The starting design was a nanobody that sat against a short helical stretch of its target, a DNA integration/recombination/inversion protein from Bacilli. All structures and binding outcomes here were predicted by computer, not measured.

Target sequence: MRRKKGVYKGRPLLYSPNAKDPQKRVIYHRVVEMLEEGKAISKIAKEVNITRQTVYRIKHDKGLS

Starting nanobody: QVQLVESGGGLVQAGGSLRLSCAVSGRTFNFGIMGWFRQAPGKEREFVAGIGWLSGTTYVADSAKGRFTISRDNAKNSVYLQMDSLKPEDTALYYCAAPRLRDGFRRDIVADYAYWGQGTQVTVSS

Here is the predicted structure of the unmutated complex.
């Protein structure tokens, strides 16, 4: 029986400055850099090859709305 | 409300150095690009350098590359501009600026900054 697919409320960020995977730490830093530059979420997602939803989560969890 | 106070300006001979400071108070900023701008008499404000508050990424205008270094100390809510190899052309009123947080932010555009200090005068004599 499969568990329901989807984001569970309060699920930890996979991309963070403290992520165990070094590649995810690099992606996190690049996303934050581009957000501060004012780049569109769609362009950020395409450049670092992650979903727009993941970029939005990074932006939202940092209180950057 | 955010307040910015610049300091460290003064009179210096060509080839000299100055370090400008920008103290940020009021509402805490932890995101966006902080900027240094300058304005010489009769001219418009122009971008000098910027730094991502969170990322630490720096941006320096072509006229200042190799001579000016921007940095920040998040614990002190401060941004610094180290100015080396100063030239008479660097004479201006220097302003620190905090960003207007928006999509399509343009770090070198005055209108994209929401808060400004009163400025600190830098005068470079030959």
């Amino acid at each position: 029986m499969r568990r329901k697919k989807g984001v569970y409320k309060g699920r930890p960020l996979l991309y963070s400055p403290n992520a165990k995977d070094p590649q995810k730490r690099v992606i996190y830093h690049r996303v934050v850099e581009m957000l501060e530059e004012g780049k569109a979420i769609s362009k950020i997602a395409k450049e670092v090859n992650i979903t727009r939803q993941t970029v939005y989560r990074i932006k939202h969890d940092k209180g950057l709305s | 409300q955010v307040q910015l106070v610049e300091s460290g300006g003064g009179l210096v001979q060509a080839g000299g150095s100055l370090r400008l400071s920008c103290a940020v108070s009021g509402r805490t900023f932890n995101f966006g690009i902080m900027g240094w701008f300058r304005q010489a008499p009769g001219k418009e404000r122009e971008f000098v350098a910027g730094i991502g508050w969170l990322s630490g990424t720096t941006y320096v205008a072509d006229s200042a590359k190799g001579r000016f270094t921007i940095s920040r100390d998040n614990a002190k809510n401060s941004v610094y501009l180290q100015m080396d190899s100063l030239k008479p052309e660097d004479t201006a009123l220097y302003y620190c600026a905090a960003p207007r947080l928006r999509d399509g932010f343009r770090r070198d555009i005055v209108a994209d900054y929401a808060y400004w200090g009163q400025g600190t005068q830098v005068t470079v004599s030959s």

The binder's CDR2 loop gathered around the target's Glu36, forming backbone hydrogen bonds through Trp53, Leu54 and Ser55. Its Thr57 and Tyr59 hydrogen-bonded to target Glu33 and Glu37, respectively. CDR1 leaned on the same helix, while Gly104 in CDR3 paired backbones with target Gly38. Numbering is sequential along each chain, not an antibody scheme.

## Round 1: Asp103

The first edit put glutamine in place of Asp103, a CDR3 residue that only grazed target Gly38. It was predicted to be helpful and was kept. Gln103 rested against target Ala40, perhaps benefiting from a longer reach and from shedding a negative charge near an acidic helix.

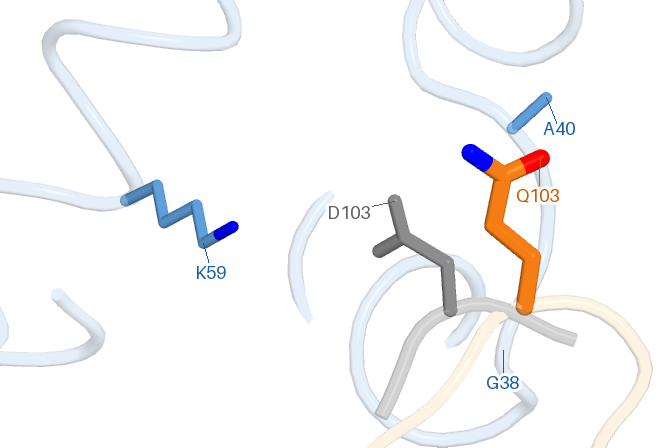
Glutamine (orange) in place of Asp103 (gray), with target Gly38, Ala40 and Lys59 (blue). These views use one predicted model apiece and draw its polar contacts as dashes; the description keeps to bonds found in a majority of the models.

## Round 2: Ser55 and Tyr59

Asparagine went in place of Ser55, and tryptophan in place of Tyr59. The serine had touched target Glu33 and hydrogen-bonded to Glu36, while the tyrosine bonded to target Glu37. The pair was predicted to be very harmful, and no reliable pose emerged. Both edits traded a hydroxyl, a good partner for glutamate, for extra bulk, so either could have been responsible.

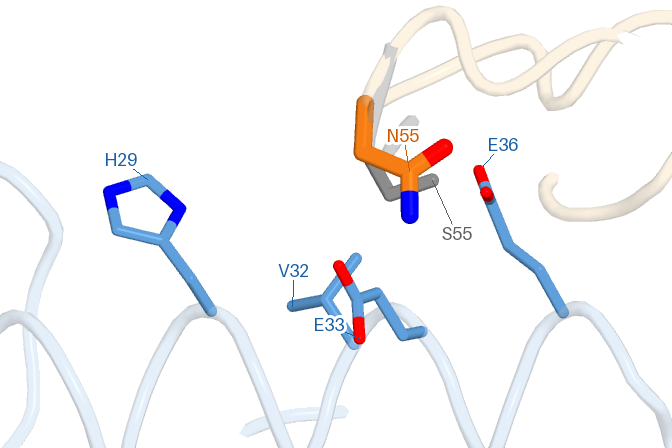
Asparagine in place of Ser55, with target His29, Val32, Glu33 and Glu36.

## Round 3: Phe31 and Gly32

CDR1 received methionine in place of Phe31 and lysine in place of Gly32. The ring had lain against target Leu35, Glu36 and Leu64, and the glycine made a backbone hydrogen bond to that glutamate. The prediction was strongly harmful, leaving the binder's placement uncertain. Lysine may have lacked room where glycine fitted, though neither edit was tried alone.

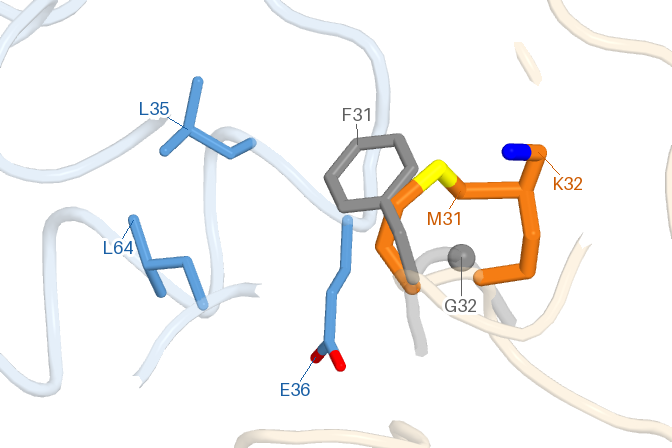
Methionine in place of Phe31 and lysine in place of Gly32, with target Leu35, Glu36 and Leu64.

## Round 4: Asn30 and Phe31

Next came proline in place of Asn30, which brushed target Lys62 and Leu64, and threonine in place of Phe31, which covered target Leu35, Glu36 and Leu64. Together they were predicted to be helpful, and both carried forward.

Pro30 had no stable contact, and Thr31 kept only target Leu64. Target Glu36 lost its bond to binder Gly32 but gained contact with binder Leu101. These contacts do not readily explain the gain, though proline may have stiffened the loop.

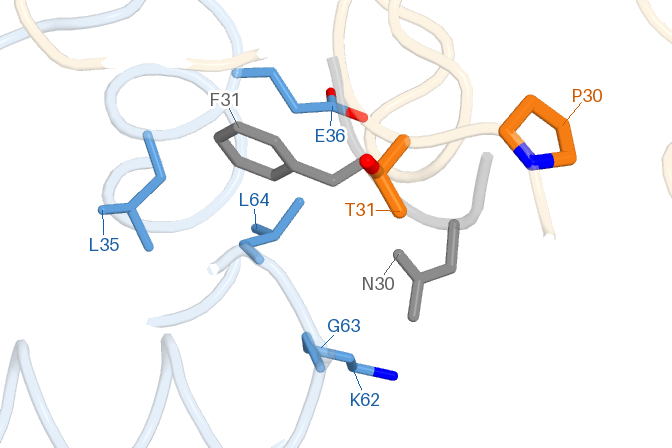
Proline in place of Asn30 and threonine in place of Phe31, with target Leu35, Glu36, Lys62 and Leu64.

## Round 5: Leu101

Methionine was tried in place of Leu101, a CDR3 residue nestled against target Glu36 and Leu64. Compared with the best design so far, this was predicted to be harmful. Met101 touched only target Leu64, suggesting that the lost glutamate contact mattered in this setting.

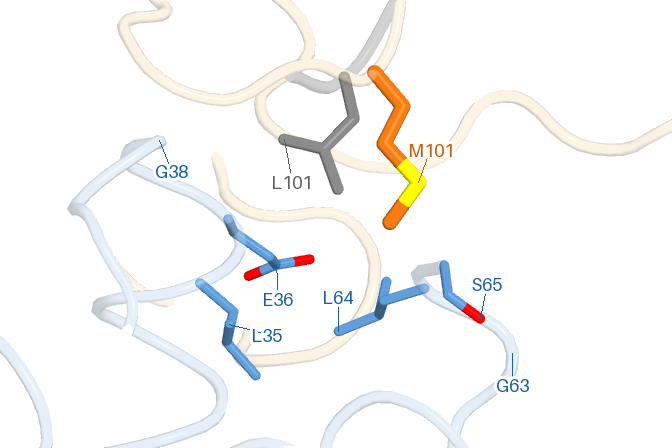
Methionine in place of Leu101, with target Leu35, Glu36 and Leu64.

## Round 6: Leu101 and Asp108

Methionine in place of Leu101 was paired with glycine in place of Asp108. The leucine had met target Glu36 and Leu64, while the aspartate had no lasting target contact. This combination was predicted to be very harmful. Met101 now lay against target Ser65. The drop exceeded that with methionine alone, possibly because glycine loosened CDR3.

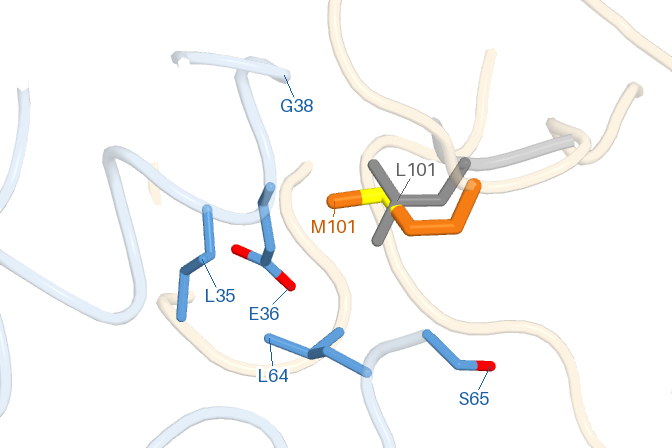
Methionine in place of Leu101, with target Glu36, Leu64 and Ser65.

## Round 7: Leu54 and Leu101

Asparagine went in place of Leu54, which touched target Val32, Lys62 and Leu64. With it came methionine in place of Leu101, the neighbor of target Glu36 and Leu64. The edits were predicted to be harmless but no real improvement, and were not kept.

Asn54 retained the backbone bond to target Glu36 and the contacts with Lys62 and Leu64, while Met101 merely skimmed target Ser65. Since methionine alone had been a setback, asparagine probably compensated.

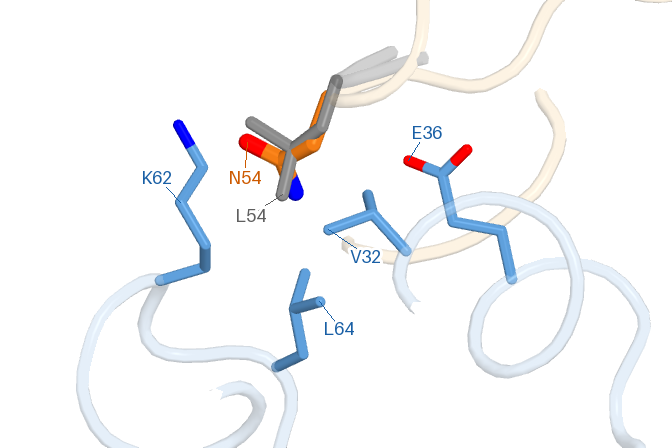
Asparagine in place of Leu54, with target Val32, Glu36, Lys62 and Leu64.

## Round 8: Thr31 and Leu54

Phenylalanine returned in place of Thr31, alongside asparagine in place of Leu54. Both old residues touched target Leu64, and the leucine also reached target Val32 and Lys62. Predicted to be helpful, the pair became part of the best design so far.

Phe31 again covered target Leu35, Glu36 and Leu64, while binder Leu101 left the glutamate. Asn54 touched target Leu64 and added a hydrogen bond to Glu36 beside the backbone one. Broader packing and the new polar contact may both have contributed.

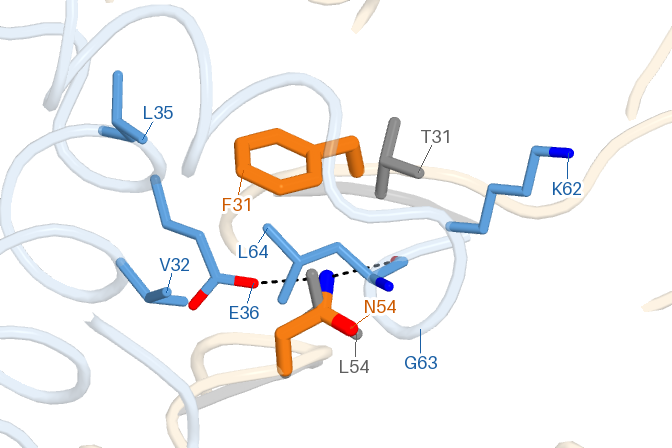
Phenylalanine in place of Thr31 and asparagine in place of Leu54, with target Val32, Leu35, Glu36 and Leu64.

## Round 9: Phe31 and Thr57

This round put proline in place of Phe31, on target Leu35, Glu36 and Leu64, and glutamate in place of Thr57, which hydrogen-bonded to target Glu33. The predicted effect was severely harmful, with no dependable pose. Glutamate facing glutamate could have caused repulsion, and a second consecutive proline could have distorted CDR1.

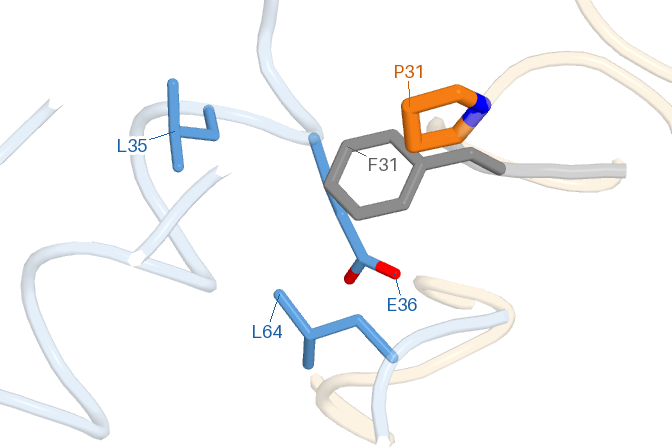
Proline in place of Phe31, overlaid on the earlier pose, with target Leu35, Glu36 and Leu64.

## Round 10: Leu101 and Ala114

Methionine went in place of Leu101, by now only grazing target Lys59, and aspartate in place of Ala114, which had no persistent target contact. The two were predicted to be helpful and were retained.

Met101 settled onto target Leu35 and Glu36, while binder Phe31 lost its packing there and on target Leu64. Asp114 made no stable contact. Methionine seemed to take over the ring's patch, but its contribution could not be separated from the aspartate's.

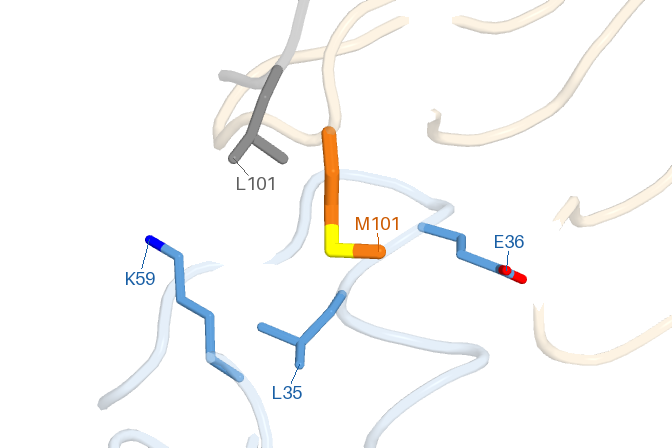
Methionine in place of Leu101, with target Leu35, Glu36 and Lys59.

## Round 11: Arg102

Glutamate was tried in place of Arg102, which lightly touched target Leu35 and Gly38. This charge reversal was predicted to be very harmful, and the binder could not be placed with confidence. Arginine may have complemented the acidic helix from a distance or supported CDR3's shape.

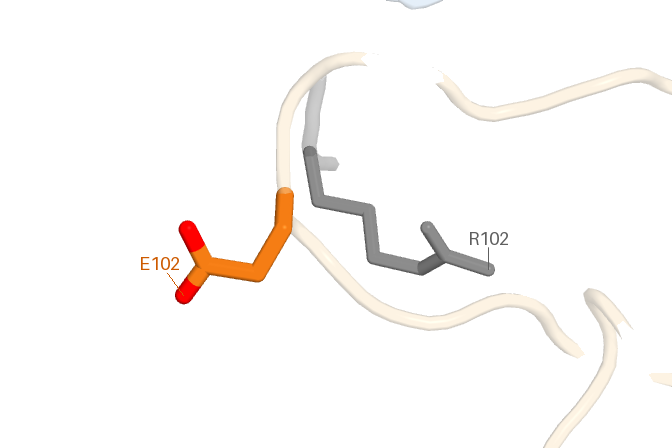
Glutamate in place of Arg102, with no target residue near enough to draw.

## Round 12: Pro30 and Arg102

Phenylalanine went in place of Pro30, now resting on target Ser65, and asparagine in place of Arg102, at the fringe of target Leu35 and Gly38. The prediction came out strongly harmful.

Phe30 found no steady partner, and Asn102 only brushed target Gly38. Binder Met101 and Gln103 lost their packing, while Phe31 moved onto target Leu35, Lys59 and Leu64. Either edit might have shifted the balance between the loops.

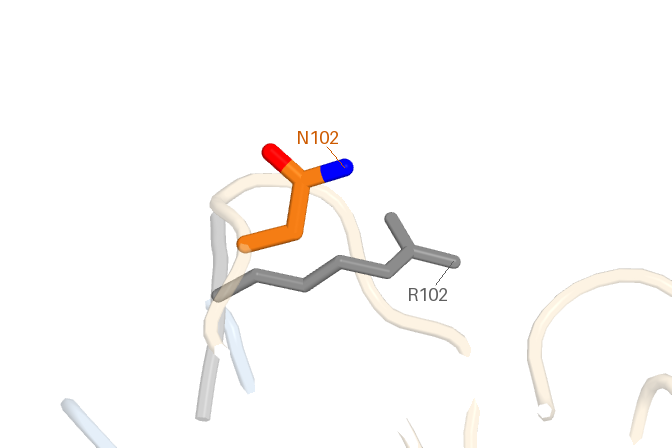
Asparagine in place of Arg102, with no target residue in drawing range.

## Round 13: Phe29

Leucine went in place of Phe29, a CDR1 residue in glancing contact with target Ser65. It was predicted to be highly harmful. Leu29 had no lasting contact, although binder Phe105 gained one with target Glu37. The contacts leave the drop unexplained; the ring may have braced CDR1 internally.

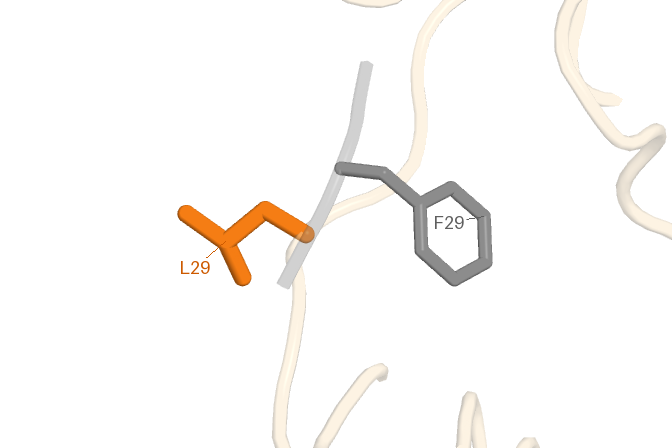
Leucine in place of Phe29, with the old binder overlaid on the new pose.

## Round 14: Gly52

The edit was histidine in place of Gly52, which just reached target Glu36. It was predicted to be very harmful, yielding no trustworthy pose. A ring here probably crowded the place where CDR2 held the glutamate.

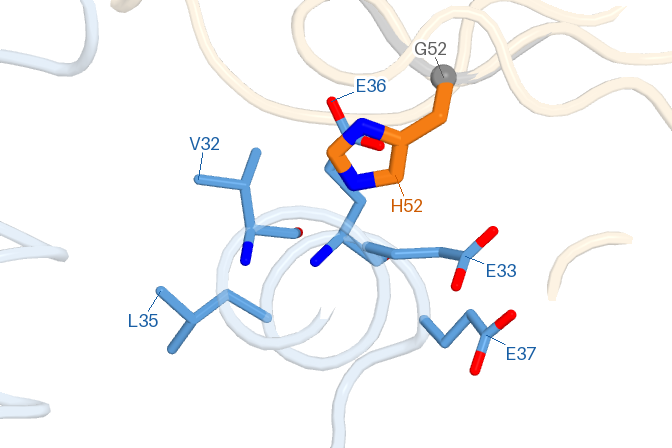
Histidine in place of Gly52, overlaid on the earlier pose, with target Glu33, Glu36 and Glu37.

## Round 15: Gly52 and Ser55

Tyrosine in place of Gly52 came with arginine in place of Ser55. The glycine had skimmed target Glu36, while the serine bonded to it and touched target Glu33. Together they were predicted to be severely harmful, and no convincing pose formed. Added bulk likely outweighed any attraction between arginine and the glutamates.

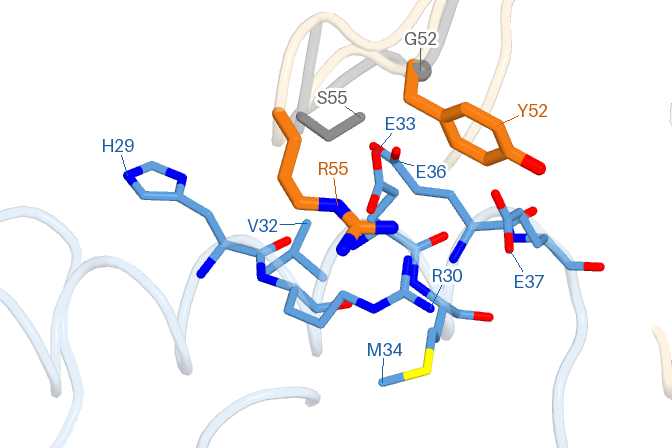
Tyrosine in place of Gly52 and arginine in place of Ser55, overlaid on the earlier pose, with target Glu33, Glu36 and Glu37.

## Round 16: Phe29

Tyrosine was tried in place of Phe29, which scarcely reached target Ser65. The added hydroxyl was predicted to be very harmful. Tyr29 held no steady target contact. As with leucine, the cause may have been a poor fit within the nanobody itself.

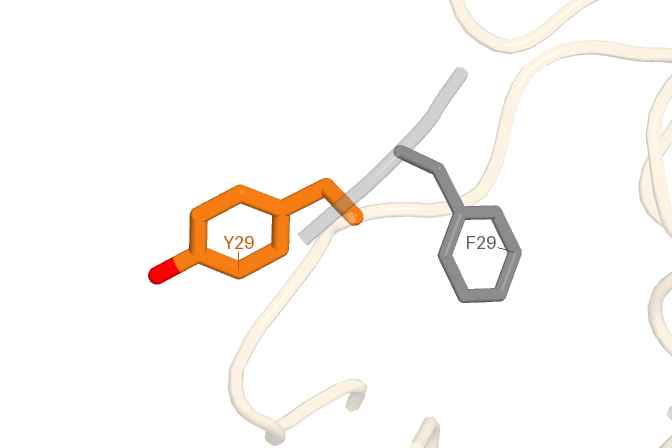
Tyrosine in place of Phe29, with the old binder overlaid on the new pose.

## Round 17: Met101

Lysine went in place of Met101, which lay against target Leu35 and Glu36. The predicted effect was strongly harmful. Lys101 sat near the target's Lys59, where like charges probably repelled. Binder Ile33 and Tyr59 lost hold of target Glu37, while new hydrogen bonds joined binder Thr57 to target His29 and the backbones of binder Phe105 and target Glu37.

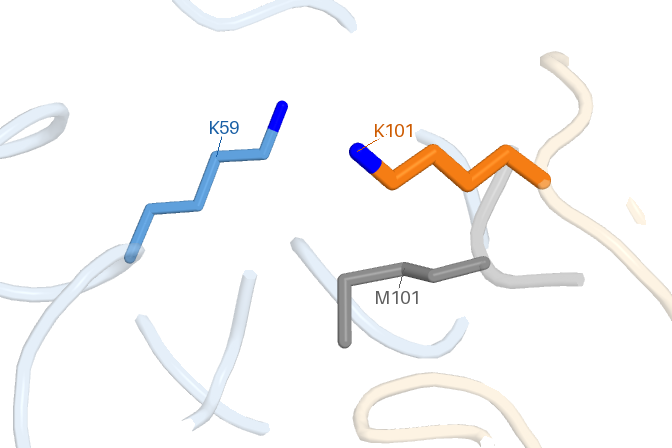
Lysine in place of Met101 beside target Lys59, with the old binder overlaid on the new pose.

## What this target wants

The best design overall came from round 10 and was predicted to bind far better than the start. It carried Pro30, Asn54, Met101, Gln103 and Asp114.

Final nanobody: QVQLVESGGGLVQAGGSLRLSCAVSGRTFPFGIMGWFRQAPGKEREFVAGIGWNSGTTYVADSAKGRFTISRDNAKNSVYLQMDSLKPEDTALYYCAAPRMRQGFRRDIVADYDYWGQGTQVTVSS

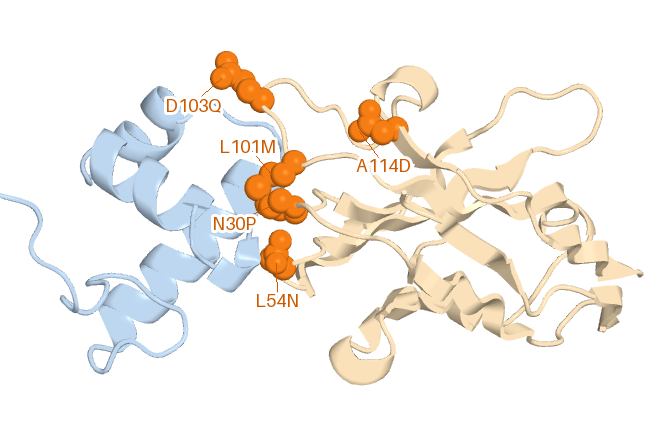
The final complex, with the target pale blue, the binder pale orange and side chains that differ from the start as orange spheres.

The predictions favored a binder that met the target's Glu33, Glu36 and Glu37 with neutral hydrogen-bonding groups: the backbone of positions 53 to 55 and the hydroxyls of Ser55, Thr57 and Tyr59. Around these, they favored nonpolar Ile33 and Met101 against the helix, although methionine's value depended on the accompanying edits. At the edges, binder Pro30, Asn54 and Gln103 rested on target Ser65, Leu64 and Ala40, respectively, and binder Gly104 paired backbones with target Gly38.

They also favored keeping the binder's Phe29, Gly52 and Arg102, despite their faint contacts. The clearest things to avoid were bulk at 52, positive charge at 101 and negative charge at 102. Larger residues at 32, 55 and 59, an acid at 57 and glycine at 108 also looked unfavorable, though each appeared only alongside another edit.